The surface covered by the binder lay on a GCN5-related N-acetyltransferase from Kangiellaceae. It took in the N-terminal strand, one face of a neighbouring helix, and nearby loop and C-terminal residues.

Target sequence: MISLRWRSWNGLSKKELYDLLQLRLAVFCVEQNCPYQDLDGLDKEAMHLLAYEDGKLVGYLRLFESLEHYHGLAAIGRVCTEGSARKKGLAREMMQLALSYSDEHFAKNIKISAQEYLEDFYSSLDFVTVTEPYLEDGIPHIGMIRQYEDNDA

The binder was a 122-residue nanobody, with the starting sequence: QVQLVESGGGLVQPGGSLRLSCAASGFLVKDAFMTWVRQAPGKGPEWIADIDTRGRPTRDDSTKGRFTISRDNAKNTLYLQMTSLKPEDTALYYCTALVLDPGDPLDYYLYRGPGTQVTVSS

In silico complex, binder last:
């Protein structure tokens, strides 16, 4: 059984904060062999989605209503799953919740900086590549945008 | 207790049709985000289609309009209508539901049915 929880910065418990930072460190720094400052000062401005299975954090993302260096667009980042939970569709379920939340509460386009090898995954969620590849912390990335569609047609 | 039970799978010849059902209990399908997923042996899960709480469907373009998701709120059941079936559609098909916790409006539970096998073969 997987539970998924939205938390504001002020709504995070100490355990939840420790768990999400531990998962981010494990995935983005240790597994990718990529030392960088993961705590970039932006976590206080995000909604956090935490996926738990049997008391263990197995998935995470953060969602911004407005990100300044994306010119005020909504943004999703730090999308990760714990290794044993991969290939179970969890990343897609987390993304769908984040997109639904953004459509309901923010009603704007969303931008991501996606690792290049994940282009097909994000394209299946209606993201469209809008940049050439670039390096981010030594890892190839692409900028992708999903357009908000007003559904009152 | 939440339960999802798929049915309607089986052996079908190429070009055939099947209608899969996902009977839900313990929650109302009208209140959940629901998804059809398939998984072939040795492959990762493949998202097929979903339907939001307003009843509006979204589908992966890979099926080229051959598969249609729908729901019947009165029967509390999700459907997948499959047409023009091909051997590459052979997989275990299962439904999932993201169900809001009635006691906490920010918490969801992800439920998954055991699935129904679809085999497309001469």
């Amino acid at each position: 059984m997987i539970s998924l929880r939205w938390r504001s910065w002020n709504g995070l418990s100490k355990k939840e904060l420790y768990d999400l930072l531990q998962l981010r460190l494990a995935v983005f720094c240790v597994e990718q062999n990529c030392p960088y400052q993961d705590l970039d000062g932006l976590d206080k401005e995000a909604m956090h989605l935490l996926a738990y299975e049997d008391g263990k954090l197995v998935g995470y993302l953060r969602l911004f209503e407005s990100l300044e260096h994306y010119h005020g667009l909504a943004a999703i980042g730090r999308v990760c799953t714990e290794g044993s939970a991969r290939k179970k569709g969890l990343a897609r379920e987390m993304m769908q919740l984040a997109l639904s939340y953004s459509d309901e509460h923010f009603a704007k386009n969303i931008k991501i900086s996606a690792q290049e090898y994940l282009e097909d995954f994000y394209s299946s969620l209606d993201f469209v590549t809008v940049t050439e590849p670039y390096l981010e912390d030594g890892i190839p990335h692409i900028g992708m945008i999903r357009q908000y569609e007003d559904n009152d047609a | 207790q939440v339960q999802l039970v798929e049915s309607g799978g089986g052996l079908v010849q190429p070009g055939g049709s099947l209608r899969l059902s996902c009977a839900a209990s313990g929650f109302l399908v009208k209140d959940a985000f629901m998804t059809w997923v398939r998984q072939a042996p040795g492959k990762g899960p493949e998202w097929i289609a979903d339907i939001d709480t307003r009843g509006r469907p979204t589908r992966d373009d890979s099926t080229k309009g051959r598969f249609t998701i729908s729901r019947d709120n009165a029967k509390n059941t999700l459907y997948l209508q499959m047409t023009s079936l091909k051997p590459e559609d052979t997989a275990l098909y299962y439904c999932t539901a993201l169900v809001l916790d009635p006691g906490d409006p920010l918490d969801y539970y992800l439920y998954r049915g055991p699935g129904t096998q679809v085999t497309v073969s001469s």

Residues were numbered sequentially along each chain, not by an antibody scheme. All structures and binding outcomes were computational predictions, and none was tested by experiment.

In the starting model, binder CDR3 residues L106, Y108 and L110 formed backbone hydrogen bonds with target W6, L4 and I2, respectively, while binder F33, W47, D50, T96 and L98 met the target helix. Each mutant was made from, and compared with, the parent sequence, meaning the best-ranked design up to that point.

## Y108->I and Y111->W

The first mutant carried Y108->I and Y111->W in CDR3. Y108 had paired with the backbone of target L4 and rested against target L97, and Y111 had touched target M1. Binding was expected to be weaker than that of the parent sequence, which was retained. No reliable binding mode emerged, and the loss could not be assigned to either mutation.

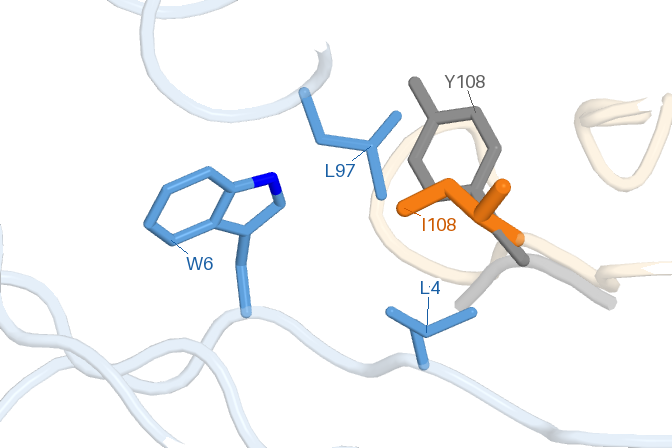
Y108->I near target L4, W6 and L97, with the old side chain in gray, the new one in orange and target residues in blue. The close-ups each come from a single predicted structure, whose polar contacts are dashed; the text counts only contacts that most of the models share.

## L110->G

L110->G removed a CDR3 side chain that had lain against target E93, at a position whose backbone paired with target I2. The predicted verdict was greatly reduced binding, and the mutation was dropped. The complex could not be modelled with confidence. Glycine probably both sacrificed packing and made the paired backbone more flexible.

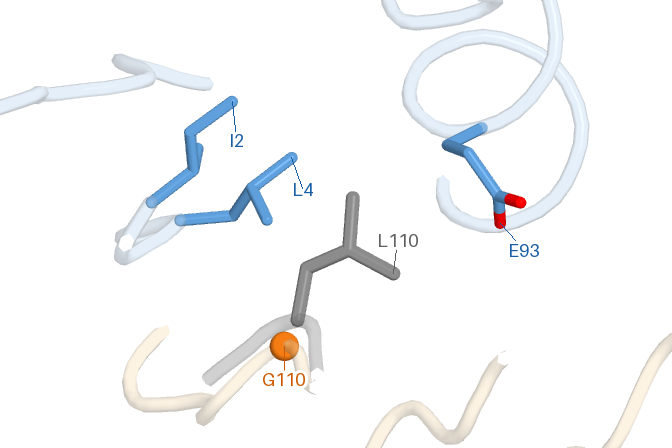
L110->G, superimposed on the parent pose, with target I2, L4 and E93.

## Y109->L and L110->Y

Y109->L and L110->Y changed adjacent CDR3 residues, the former in contact with target M1 and S3, the latter with target I2 and E93. On evaluation, this mutant was predicted to bind far more weakly than the parent sequence and was set aside. Its placement was uncertain. Tyrosine may have been too bulky at position 110, although the loss of the ring at 109 could also have contributed.

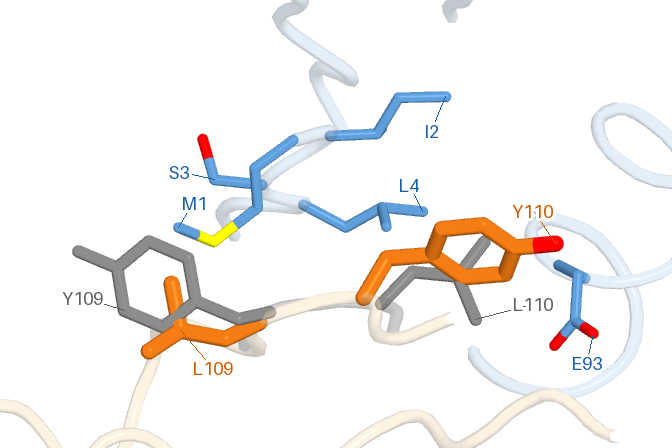
Y109->L and L110->Y beside target M1, I2, S3, L4 and E93.

## F33->E

The binder was altered by F33->E in CDR1, where the phenyl ring had leaned on target Q96. Its modelled grip was thereby greatly loosened, and the parent sequence stood. No dependable pose was obtained. A plausible cause was the cost of partly burying a carboxylate against a helix that already presented the acidic target E93.

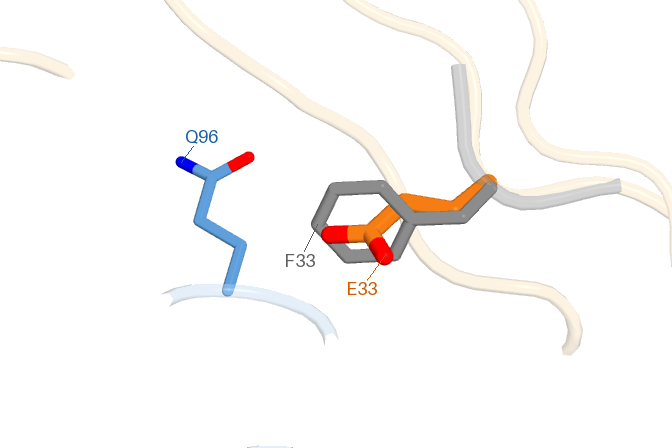
F33->E, overlaid on the parent pose, with target Q96.

## R56->Y and Y111->V

R56->Y replaced a CDR2 arginine that had touched and hydrogen-bonded to target N151, and Y111->V shortened the CDR3 residue beside target M1. Binding was expected to be much weaker than that of the parent sequence, so neither was kept. Without a trustworthy model of the complex, the lost hydrogen bond and the reduced packing remained equally possible explanations.

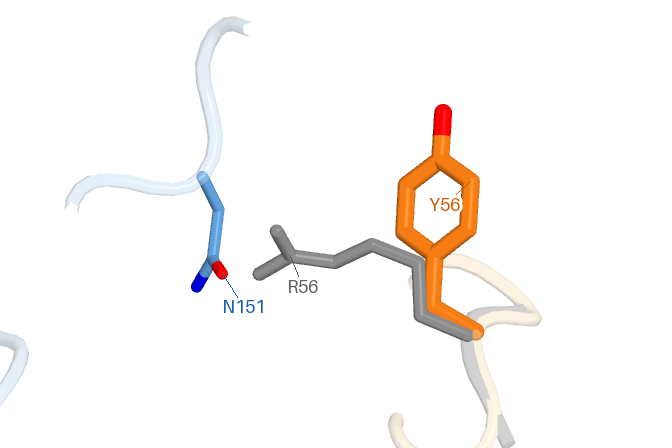
R56->Y, placed on the parent pose, with target N151.

## T96->V and L98->D

In CDR3, T96->V removed a hydroxyl group from a residue hydrogen-bonded to target E93, and L98->D replaced a leucine lying against target L97. The computed verdict was sharply reduced binding, and the pair was discarded. The mutant had no well-defined pose. Aspartate would be expected to suit neither the nonpolar target L97 nor the acidic target E93, but its effect was not separated from that of the valine.

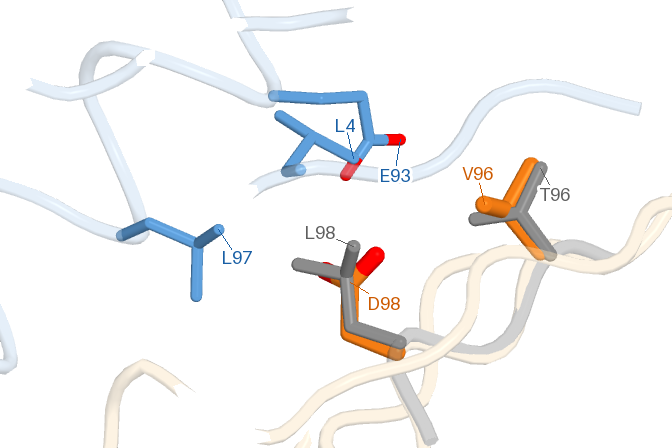
T96->V and L98->D, superimposed on the parent pose, with target L4, E93 and L97.

## Y109->F

Y109->F took the hydroxyl from the CDR3 ring that covered target M1 and S3. This mutant was predicted to bind about as strongly as the parent sequence, which it did not replace. F109 kept the same contacts, suggesting that the hydroxyl contributed little.

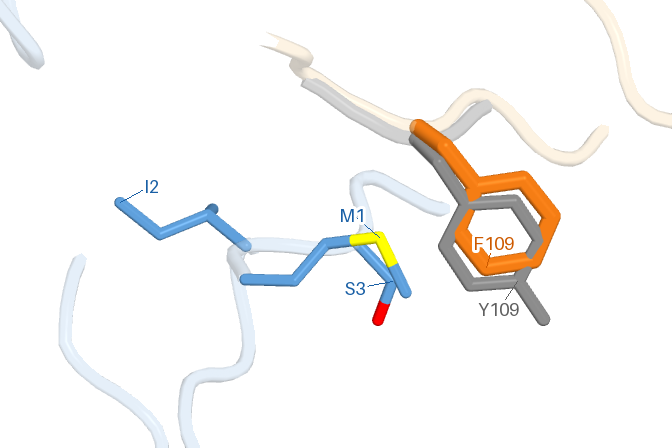
Y109->F beside target M1, I2 and S3.

## R56->Q and L110->V

R56->Q altered the CDR2 contact with target N151, and L110->V the CDR3 contact with target I2 and E93. The predicted hold on the target was much loosened, and both mutations were abandoned. New contacts could not be assigned reliably. The shorter valine may have lacked the reach of leucine, though the glutamine could not be excluded as a cause.

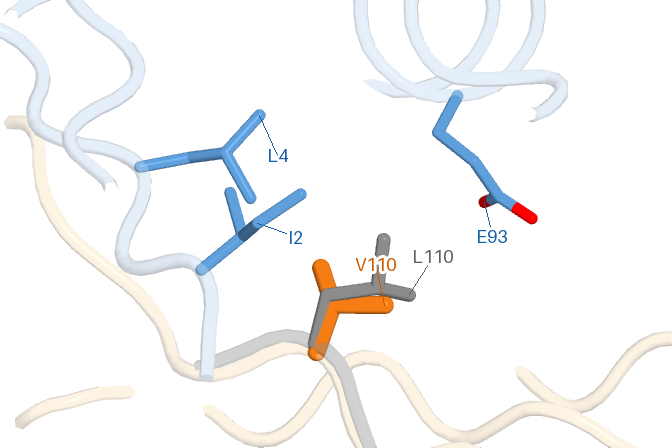
L110->V, overlaid on the parent pose, with target I2, L4 and E93.

## L98->G

L98->G deleted the CDR3 side chain that had met target L97. Binding was expected to be far weaker than that of the parent sequence, which remained in place. No convincing complex was found. As a single mutation, it suggested a need for nonpolar bulk here, whether to cover the helix or to steady CDR3.

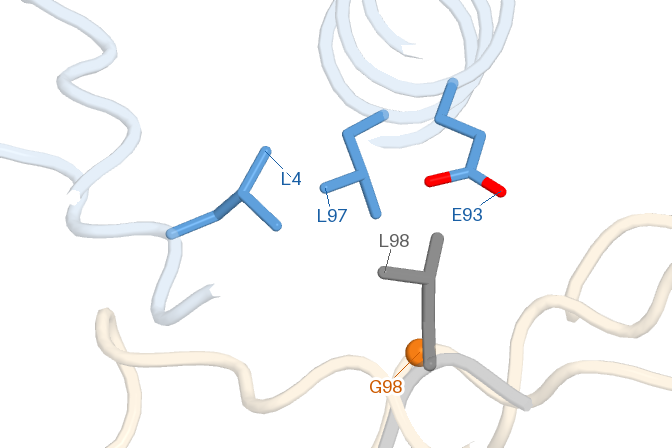
L98->G near target L4, E93 and L97.

## T35->V and L110->E

T35->V changed a CDR1 residue that had only grazed target E93 and Q96, while L110->E replaced the leucine beside target I2 and E93. The predicted verdict was a large loss of binding, and neither was carried forward. The pose was unresolved. Repulsion between the new glutamate and target E93 was a likely contributor, although it was not tested alone.

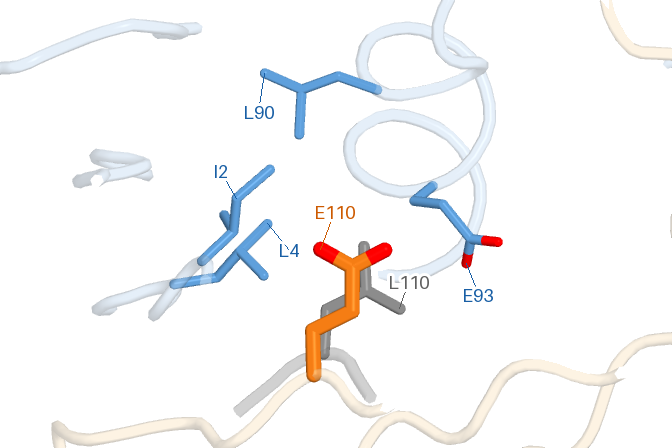
L110->E, placed on the parent pose, with target I2, L4, L90 and E93.

## L98->W

L98->W put an indole ring in place of the CDR3 leucine adjoining target L97. On evaluation, the mutant was predicted to bind far more weakly than the parent sequence and was rejected. It could not be positioned with any certainty. Together with the glycine result, this implied a space of limited size, in which hydrophobicity alone was insufficient.

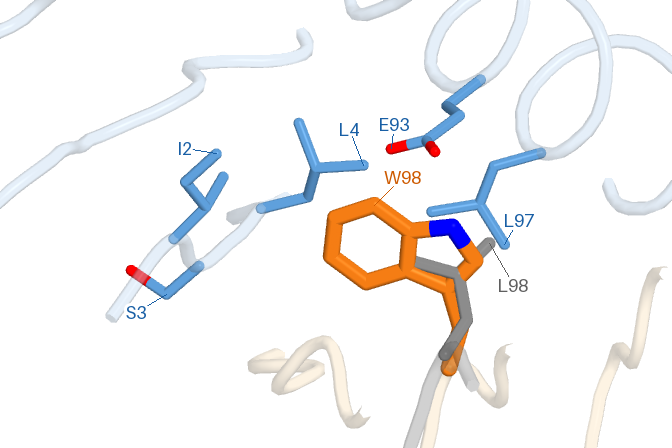
L98->W with target I2, S3, L4, E93 and L97.

## F33->I

F33->I exchanged the CDR1 ring resting on target Q96 for a branched aliphatic side chain. The modelled grip was greatly tightened, and this mutant became the parent sequence. I33 still contacted target Q96 and also reached target L97. A compact nonpolar group apparently fitted the helix better than either a flat ring or a charged glutamate.

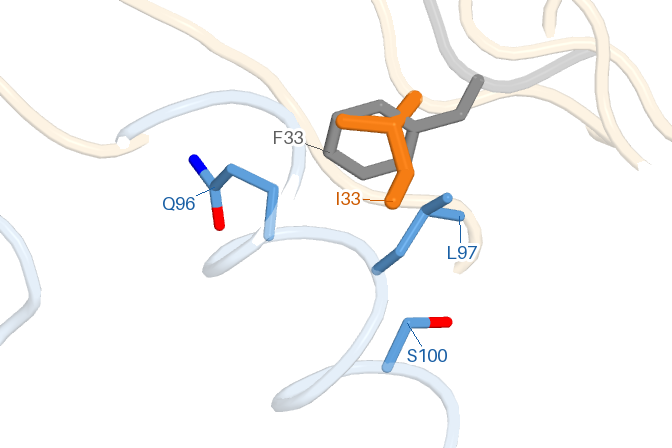
F33->I against target Q96, L97 and S100.

## R56->K

R56->K preserved the positive charge of a CDR2 residue that, in the new parent sequence, formed a salt bridge with target E149 and lay near the like-charged target R146. Binding was expected to be on par with that of the parent, and arginine was kept. K56 stayed near target R146 without the salt bridge, and binder L98 lost its contact with target L97. These losses were not reflected in the outcome.

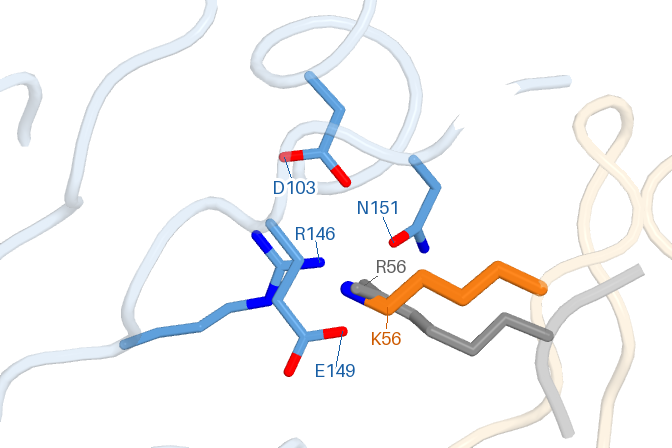
R56->K among target D103, R146, E149 and N151.

## Y109->F in the I33 background

Y109->F was made again, with the tyrosine still lying over target M1 and S3. The computed verdict was essentially unchanged binding, and the mutation was not adopted. F109 preserved that packing, while the salt bridge between binder R56 and target E149 disappeared. Both the hydroxyl and that bridge therefore seemed dispensable.

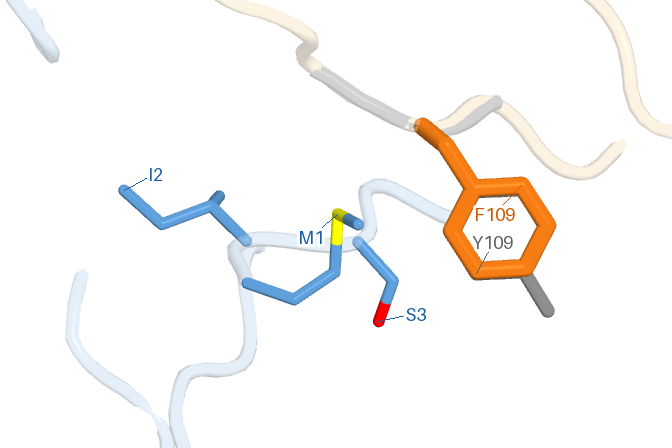
Y109->F with target M1, I2 and S3.

## L98->I

L98->I moved the branch point of a CDR3 side chain that now contacted target E93 and L97. This mutant was predicted to bind more strongly than the parent sequence and took its place. I98 kept both contacts, and binder L110 gained packing against target L4, although binder T96 lost its hydrogen bond to target E93. A change of shape at constant volume may have let CDR3 settle more closely against the strand.

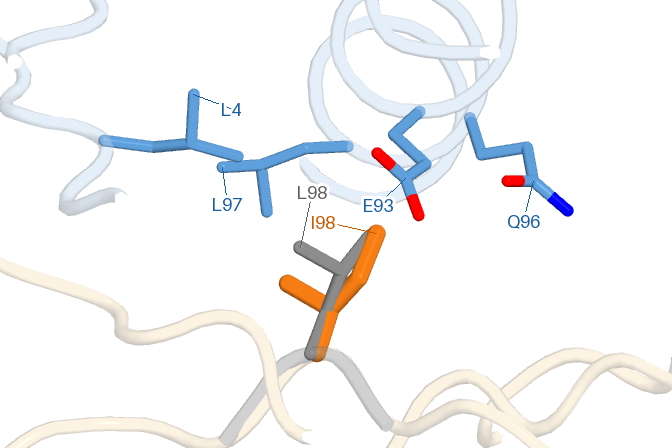
L98->I beside target L4, E93, Q96 and L97.

## R59->Q and D107->V

R59->Q in CDR2 and D107->V in CDR3 each removed a charge. R59 had touched target D126 and formed a salt bridge with target E149; D107 had touched target R5 and formed one with target R7. The predicted grip was tightened, and both mutations entered the parent sequence.

Q59 made no persistent contact, and V107 only brushed target S3, L4 and R5. Binder W47 gained packing against target S124, whereas binder I33 lost contact with target L97 and binder D50 lost a salt bridge with target R92. These contacts did not readily explain the gain. Valine may have favored the extended backbone needed for strand pairing, but neither mutation was examined alone.

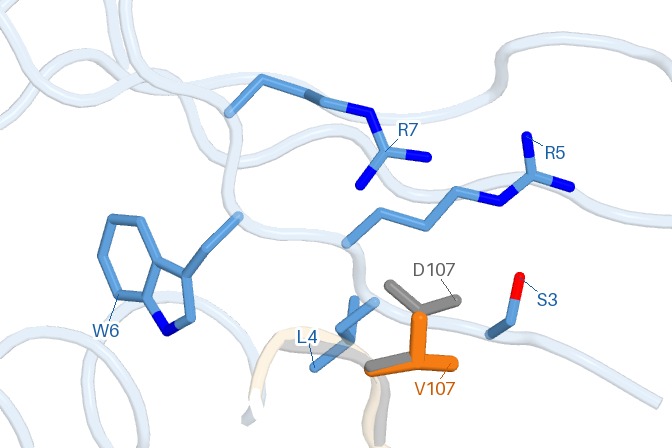
D107->V alongside target S3, L4, R5, W6 and R7.

## I33->F and R54->K

I33->F restored the CDR1 ring where isoleucine now met target Q96 and S100. R54->K replaced a CDR2 arginine that formed a salt bridge with target D103, lay against target Y148, and hydrogen-bonded to both that tyrosine and the backbone of target E149. Binding was expected to be far weaker than that of the parent sequence, which was retained.

F33 touched only target Q96, and K54 had no lasting contact. Binder T35 lost its hydrogen bond to target Q96, binder W47 left target S124, and binder D52 moved away from the like-charged target D103. The earlier comparison at position 33 implicated phenylalanine, and lysine probably could not reproduce the interactions of the planar guanidinium group, but their shares were unknown.

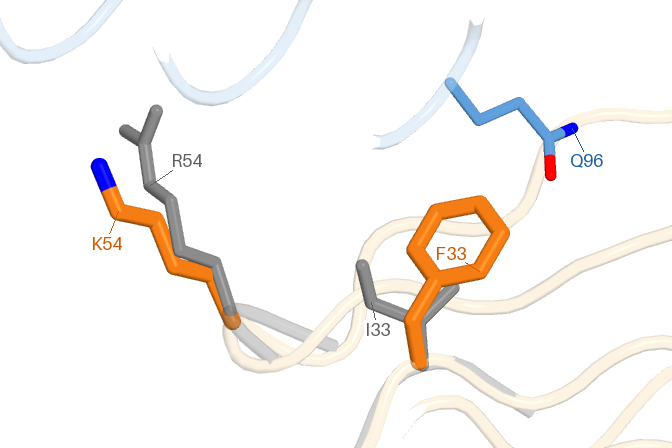
I33->F and R54->K with target Q96, the parent binder being superimposed on the new pose.

## The resulting design

The best design carried F33->I, R59->Q, L98->I and D107->V. Its interface was modelled with confidence, and its predicted binding was far better than that of the start.

Final sequence: QVQLVESGGGLVQPGGSLRLSCAASGFLVKDAIMTWVRQAPGKGPEWIADIDTRGRPTQDDSTKGRFTISRDNAKNTLYLQMTSLKPEDTALYYCTAIVLDPGDPLVYYLYRGPGTQVTVSS

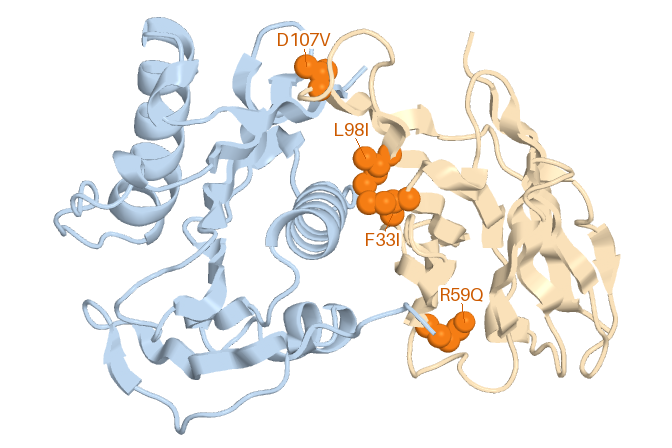
The whole final complex, with the target in pale blue, the binder in pale orange and side chains differing from the start as orange spheres.

The predictions favored a binder that paired its CDR3 backbone with the target's N-terminal strand through positions 106, 108 and 110, and covered the adjacent helix with medium-sized aliphatic side chains. Isoleucine was the best residue tried at binder positions 33 and 98, facing target E93, Q96, L97 and S100. Leucine was favored at binder position 110, although only glycine was tested there alone, and position 109 accepted tyrosine or phenylalanine.

Among the binder's charged residues, R54 appeared worth preserving beside target D103 and Y148, on the evidence of its contacts and a double mutant. Salt bridges from positions 56, 59 and 107 were not required for predicted binding. The models argued against glycine at 98 or 110, large rings at 33 or 98, and acidic side chains facing the helix, clearly at 33 and probably at 98 and 110.